The target is glutaredoxin, a small redox protein that uses glutathione to reduce disulfide bonds. The site on it is a mostly helical surface, edged by a short loop.

Target sequence: MPAAIEIFTRPGCGYCSAAKSLLNRKKAAFTEYDVAVDPGFRVKMDERAGPGATYPQIFIGDLHVGGCDDLYALDREGKLDALLADEKAAS

The starting design is an 87-residue minibinder: SNEYFDVAMQKDKKGNLIVSVILEKDDRVTPVPLVFPPSASVKEVKKAVRKAAREWRKKEPMDEKAYKRQLRRLMKDAEKLAKKLLQ

This is the structural model for those sequences.
């Protein structure tokens, strides 16, 4: 099973692209919720990340990672690979 | 070490090519957005991607060999993606 990674994005968002670039380098499959596809994704983002959240917002399983800077920090700290591996558990 | 250039591309609903040039050094990542009409050529996209990297380099000096290595890889990736999406 691919890791349960979710990212909320908007068009023209450079940090959204940067976050996806890092996930792609890790060969991590993710589900993208682009608000241009469905404006309802903005509402869902607010529910999960809090009102006023900025793009992107990233979740790995139940963990709210935060935005692009937070994802890159996890990778710098050597924590991202382990989080991605934990989400691959298939029973 | 921590130098890494990347590029992402997608089409919007109107067929425009949305390009993000991602320029990373150490712990900093700098996305540079570019937008092209559906009629744009691969050559035009490549030229703009190279220009974005050059302009970023003026503000973020790095080792010349590392820069040229990352630029060469960036340009190969940009060409591959642009050919796929503008086809």
């Amino acid at each position: 099973m691919p890791a349960a990674i979710e990212i909320f994005t908007r068009p023209g968002c450079g940090y959204c692209s940067a976050a996806k670039s890092l996930l792609n380098r890790k060969k991590a499959a993710f589900t993208e919720y682009d608000v241009a596809v469905d404006p309802g994704f903005r509402v869902k983002m607010d529910e999960r990340a809090g009102p006023g959240a900025t793009y992107p917002q990233i979740f790995i399983g139940d963990l709210h990672v935060g935005g692009c800077d937070d994802l890159y920090a996890l990778d710098r700290e050597g924590k991202l690979d382990a989080l991605l591996a934990d989400e691959k558990a298939a029973s | 070490s921590n130098e890494y250039f990347d590029v992402a591309m997608q089409k919007d609903k109107k067929g425009n090519l949305i390009v993000s040039v991602i320029l990373e050094k150490d712990d900093r990542v700098t996305p540079v957005p570019l937008v092209f009409p559906p009629s744009a050529s691969v050559k035009e996209v490549k030229k703009a991607v190279r220009k974005a990297a050059r302009e970023w380099r003026k503000k973020e000096p790095m080792d010349e060999k590392a820069y040229k290595r990352q630029l060469r890889r960036l340009m190969k990736d940009a060409e591959k993606l642009a050919k796929k999406l503008l086809q």

The target's loop runs from P11 to C13 and leads into a helix bearing G14, Y15, S17, A18, K20, S21 and R25. Another helical stretch supplies C68, Y72 and R76. The binder covers this surface with three strands and a loop. All structures and outcomes here come from a structure prediction model rather than from measurement, so real binding may differ. Each candidate is compared with its parent, the best design so far.

What happens when the binder takes K13V in a loop together with E24D in its second strand? The candidate ranks worse. In the parent, K13 only grazes the target's A36, while E24 forms a salt bridge with the target's R25 and rests against Y72. The candidate cannot be placed reliably on the target. A shorter aspartate may struggle to reach R25, but the effects of the two substitutions cannot be separated.

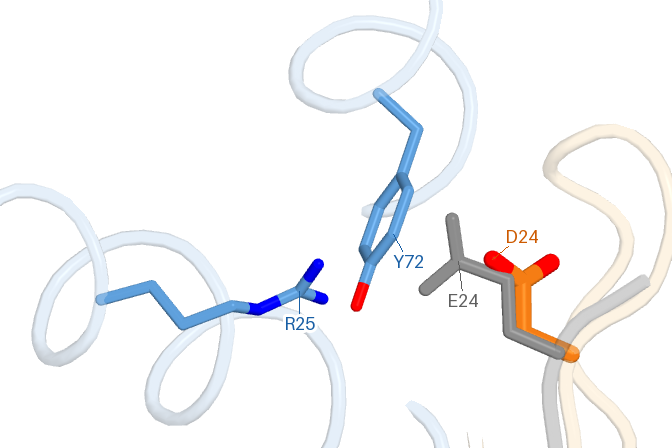
E24D laid onto the parent's pose near R25 and Y72, with the old side chain gray, the new one orange and the target's residues blue. Here and below, any dashes link polar atoms that lie close in one sampled model; only those that persist from model to model count as bonds in the text.

How does V29P, in the binder's third strand, fare? It ranks far better and becomes the parent. Valine lies against the target's Y72, whereas proline touches both Y72 and A18. Proline's ring closes onto its own backbone, so it probably offers a compact nonpolar surface while holding the strand in a shape that suits the site. The gain comes even though the binder's D27 now sits near the target's D75, another negative charge.

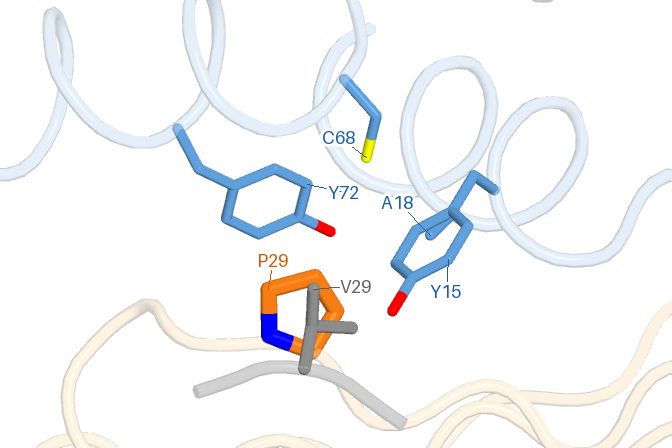
V29P with the target's Y15, A18, C68 and Y72.

What about P29M at the same position? This is computed to be highly unfavorable. Proline's fit against the target's A18 and Y72 gives way to a complex with no dependable arrangement. Methionine is also nonpolar, but it is long and flexible, which suggests that hydrophobic character alone is not enough here.

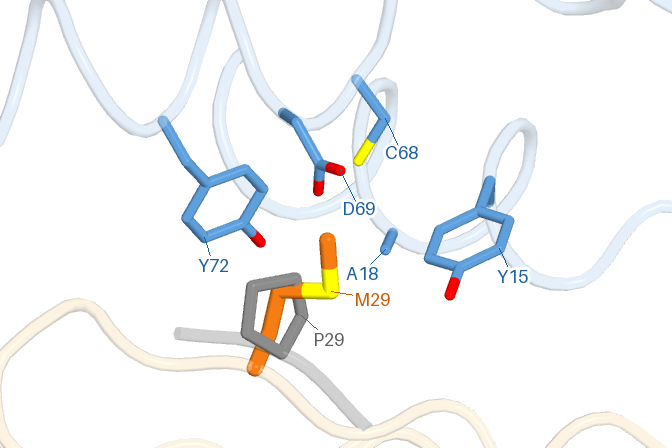
P29M among the target's Y15, A18, C68, D69 and Y72.

Farther along the third strand, what does P31L do? The candidate ranks worse, so P31 stays. Leucine covers the target's G14 and Y15 as proline does, but contacts shift elsewhere. The binder's Q10 reaches the target's P11 and G12 backbone, and its D27 meets D75. Meanwhile the binder's S20 loses a hydrogen bond to the target's S17, and P29 parts from A18. The larger residue may tilt the binder, trading central contacts for peripheral ones.

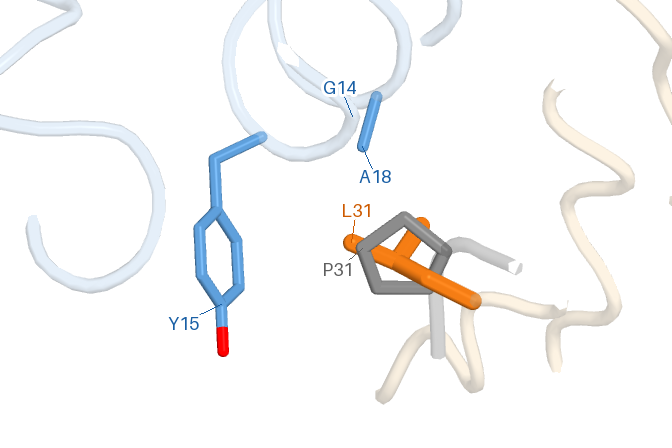
P31L beside the target's G14, Y15 and A18.

Does S20L, in the second strand, help or hurt? It ranks far worse. The parent's serine hydrogen-bonds to the target's S17, and with leucine the model finds no convincing placement for the binder. A plausible reading is that a bulky, wholly nonpolar side chain fits poorly against the start of the helix and gives the S17 hydroxyl nothing to pair with.

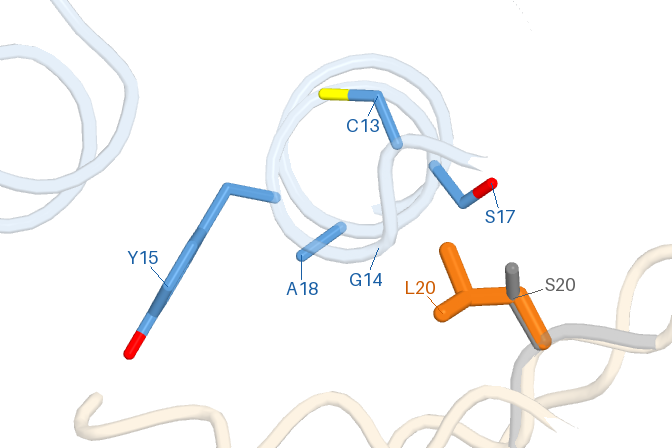
S20L overlaid on the parent's pose, with the target's C13, G14, Y15, S17 and A18.

How does the first strand respond to D6Y? The substitution is computed to be strongly unfavorable. Aspartate sits against the target's S21 and hydrogen-bonds to it, while the tyrosine candidate has no well-defined position. The aromatic ring is probably too large for a spot where a short polar side chain already reaches its partner.

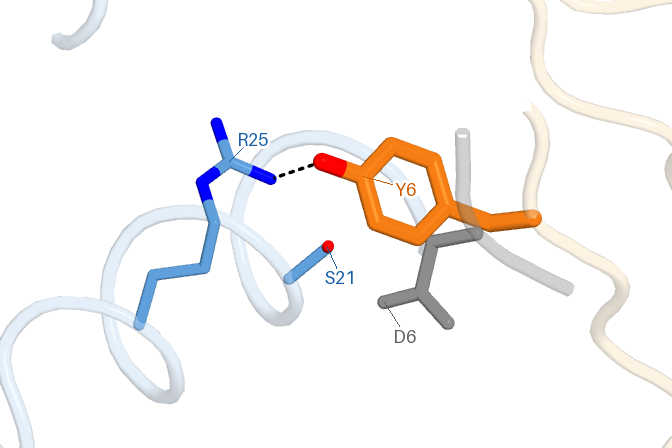
D6Y near the target's S21 and R25.

And Y4E, on the same strand? This candidate ranks worse. Both tyrosine and glutamate lie against the target's R25, but glutamate forms no salt bridge there despite its opposite charge. The flat tyrosine ring may simply be the better surface for arginine to rest on, particularly as the binder's E24 already supplies a countercharge.

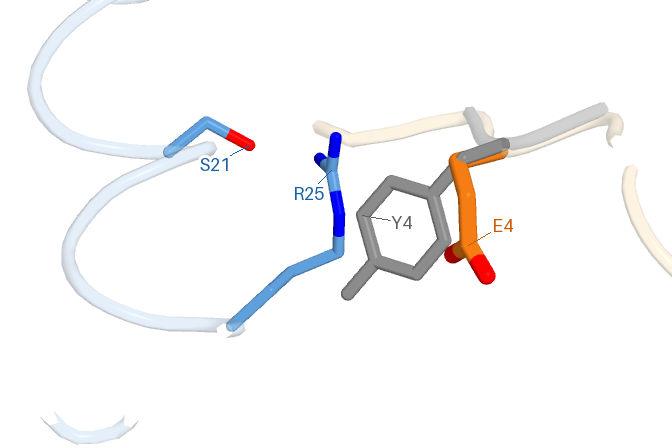
Y4E with the target's S21 and R25.

What comes of pairing A8Q in the first strand with D27A in the loop between the second and third strands? Together they rank far worse. In the parent, A8 just brushes the target's S17, and D27 leans on the target's R76 and hydrogen-bonds to it through the backbone. The candidate's placement is too uncertain to show new contacts, and either substitution, or both, could be responsible.

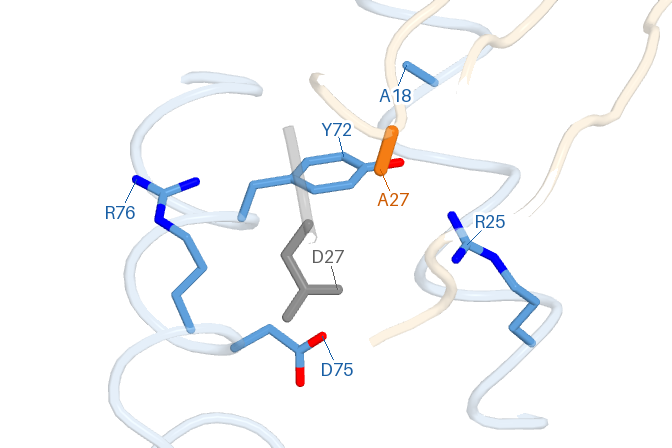
D27A laid onto the parent's pose, with the target's A18, R25, Y72, D75 and R76.

Where does D27V, made alone, fall? It ranks far below the parent. Valine removes the negative charge near the target's D75, yet the binder no longer settles into a reliable pose. Valine branches close to the backbone and is often poorly suited to tight turns, so it may distort the loop that meets the target's R76.

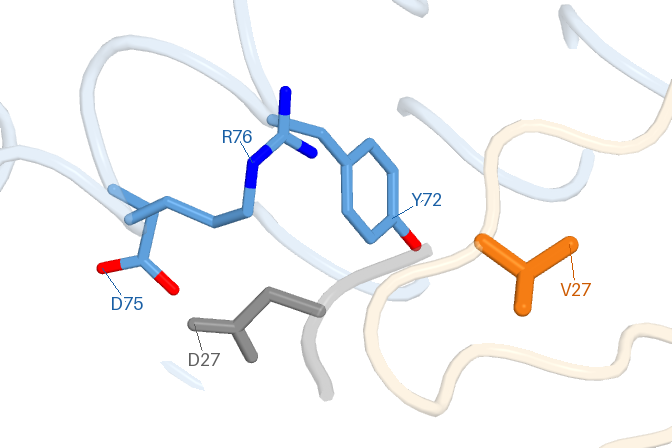
D27V superimposed on the parent's pose, near the target's Y72, D75 and R76.

What if the substitution is D27Q? The ranking is about the same, and the parent keeps its aspartate. Glutamine preserves the contact and backbone hydrogen bond with the target's R76, and replaces the like-charge approach to D75 with hydrogen bonds to that residue's side chain and backbone. These contacts look more attractive, so they do not explain the level result.

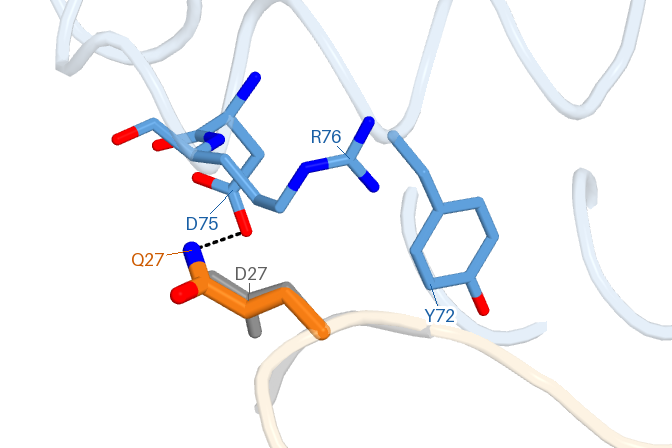
D27Q beside the target's Y72, D75 and R76.

How does D27G, which removes the side chain altogether, compare? It ranks better and is carried forward. Glycine keeps the backbone hydrogen bond to the target's R76, while giving up both the packing there and the charge near D75. Since valine and glutamine also remove that charge without benefit, the likelier explanation is glycine's backbone freedom, which may let the loop turn with less strain.

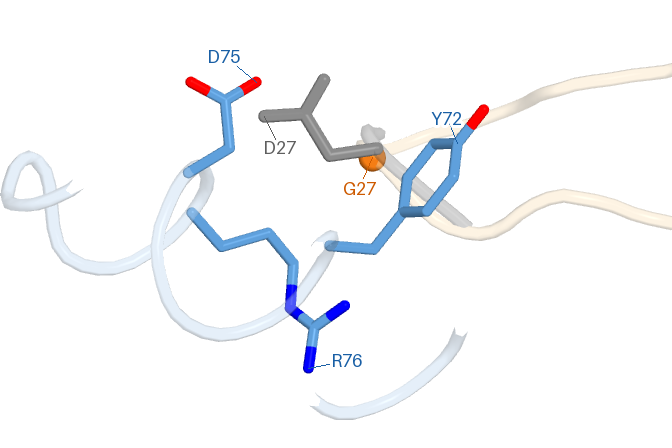
D27G with the target's Y72, D75 and R76.

With that glycine in place, what is the effect of P29V, a return to the starting residue? It is computed to be very unfavorable. Valine here touches the target's A18 and Y72, just as proline does, but the binder's neighboring R28 loses its contact with the target's R76. Reaching A18 therefore seems insufficient, and proline's advantage may lie in how it shapes the adjoining backbone.

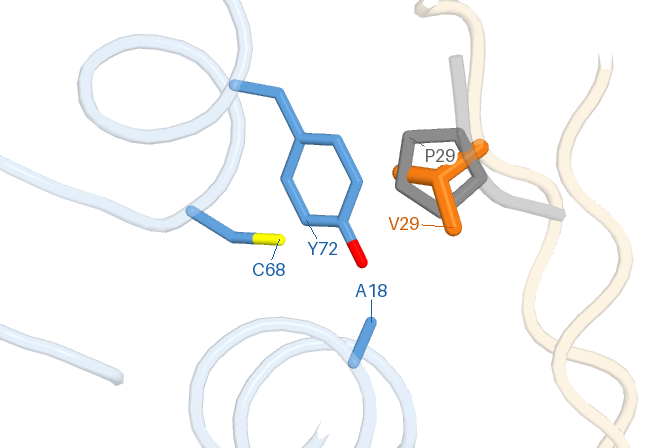
P29V near the target's A18, C68 and Y72.

How does a different ring do, in P29H? The candidate ranks far worse. Where proline nestles against the target's A18 and Y72, histidine leaves the model unsure how the proteins meet. Its ring is larger and more polar and does not tie down the backbone, so it probably reproduces neither proline's fit nor its rigidity.

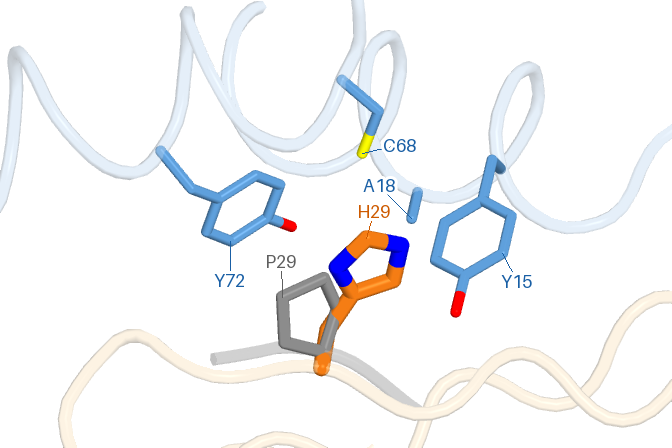
P29H set onto the parent's pose, with the target's Y15, A18, C68 and Y72.

What follows from P33D, also in the third strand? This substitution is computed to be favorable, and the candidate becomes the parent. Proline has no consistent contact with the target here, whereas aspartate hydrogen-bonds to the backbone of the target's G14. That residue lies at the start of a helix, where free backbone NH groups and a partial positive charge often welcome a carboxylate, which may account for the gain.

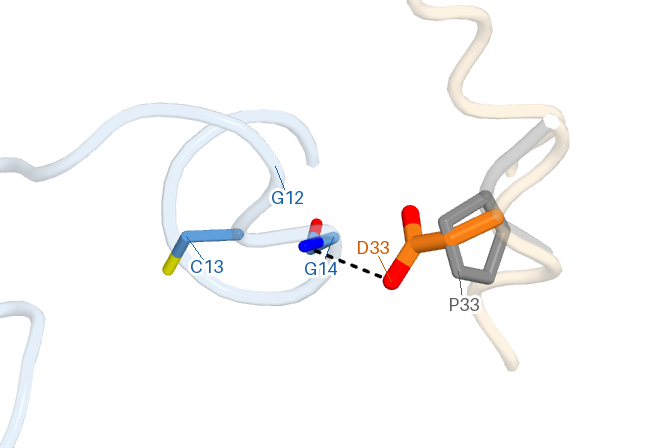
P33D beside the target's G12, C13 and G14.

What do A8D in the first strand and I18L in the second do together? The pair ranks better, and both are kept. Alanine hardly reaches the target's S17, but aspartate rests against it, hydrogen-bonds to it and forms a salt bridge with K20. Leucine settles onto the target's P11 and G12, which isoleucine only skims. The binder's E24 also gains a hydrogen bond to the target's Y72. Each substitution looks useful, though neither is tested alone.

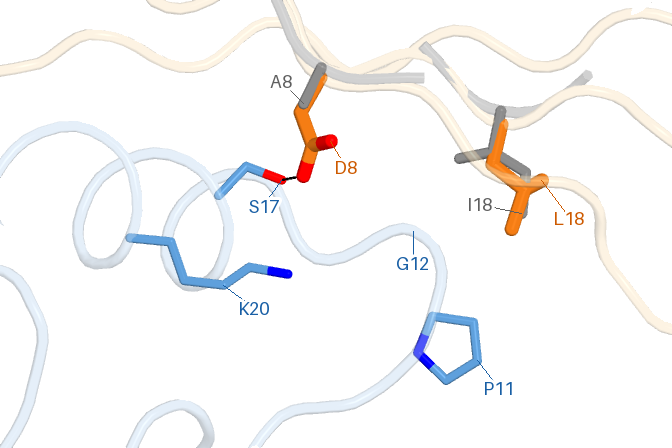
A8D and I18L with the target's P11, G12, S17 and K20.

How does this parent take Y4E combined with P29L? The result ranks far worse. The parent's Y4 lies along the target's R25 and its P29 against A18 and Y72, but no trustworthy arrangement emerges for the candidate. Y4E is unfavorable alone in an earlier parent, as is every other replacement tried for P29, so both may contribute, in unknown shares.

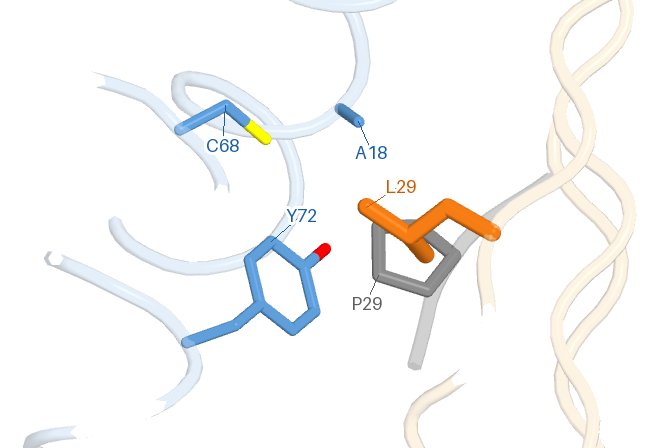
P29L near the target's A18, C68 and Y72.

Back in the second strand, what does S20N bring? It ranks about level with the parent, so serine stays. In this parent, S20 makes only glancing contact with the target's C13, G14 and S17. Asparagine fits against G14 and S17 and hydrogen-bonds to S17 and the G12 backbone, which the binder's Q10 now bonds to as well. The new bonds may only repay the cost of taking polar groups out of water. Since asparagine is close to leucine in size, polarity may matter more here than smallness.

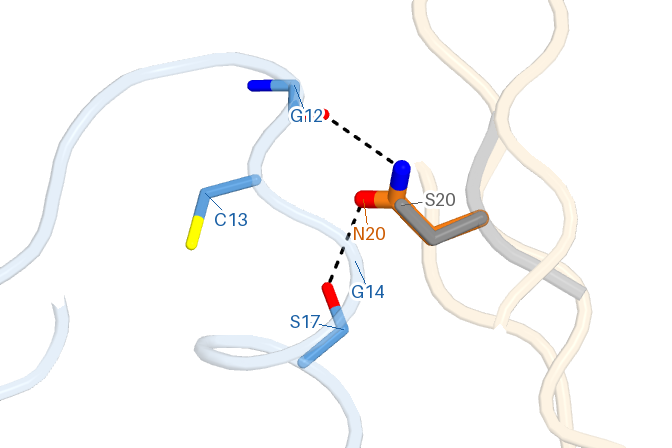
S20N with the target's G12, C13, G14 and S17.

The best design overall carries A8D, I18L, D27G, V29P and P33D. It ranks far better than the start, and its interface is predicted with confidence.

Final sequence: SNEYFDVDMQKDKKGNLLVSVILEKDGRPTPVDLVFPPSASVKEVKKAVRKAAREWRKKEPMDEKAYKRQLRRLMKDAEKLAKKLLQ

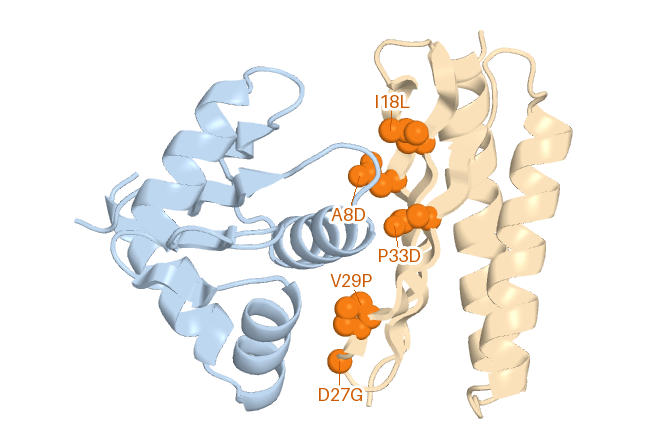
The whole final complex, with the target pale blue, the binder pale orange and the side chains that differ from the start as orange spheres.

Against this glutaredoxin, the predictions favor a binder with compact, rigid side chains on its third strand. The clearest preference is for proline at binder position 29, against the target's A18 and Y72. Proline also outranks leucine at 31, over the target's G14 and Y15. Glycine is preferred at loop position 27, where the backbone itself bonds to the target's R76.

Along the target's helix from G14 to S21, the predictions favor short polar side chains: aspartate at binder position 33 for the G14 backbone, aspartate at 6 for S21, and serine or asparagine at 20 near S17. Aspartate at 8, facing the target's S17 and K20, is favored jointly with leucine at 18, over P11 and G12. The target's R25 is met by tyrosine at 4 and glutamate at 24, although the glutamate is only varied as part of a pair. The binder's I22 lies against S17 and A18 in both the starting and final designs and is never varied.

The choices to avoid, by these predictions, are valine or larger residues at 29, valine at 27, leucine at 20, tyrosine at 6 and glutamate at 4. Extra hydrogen bonds do not by themselves lift the ranking, and side-chain fit and backbone shape appear to count at least as much.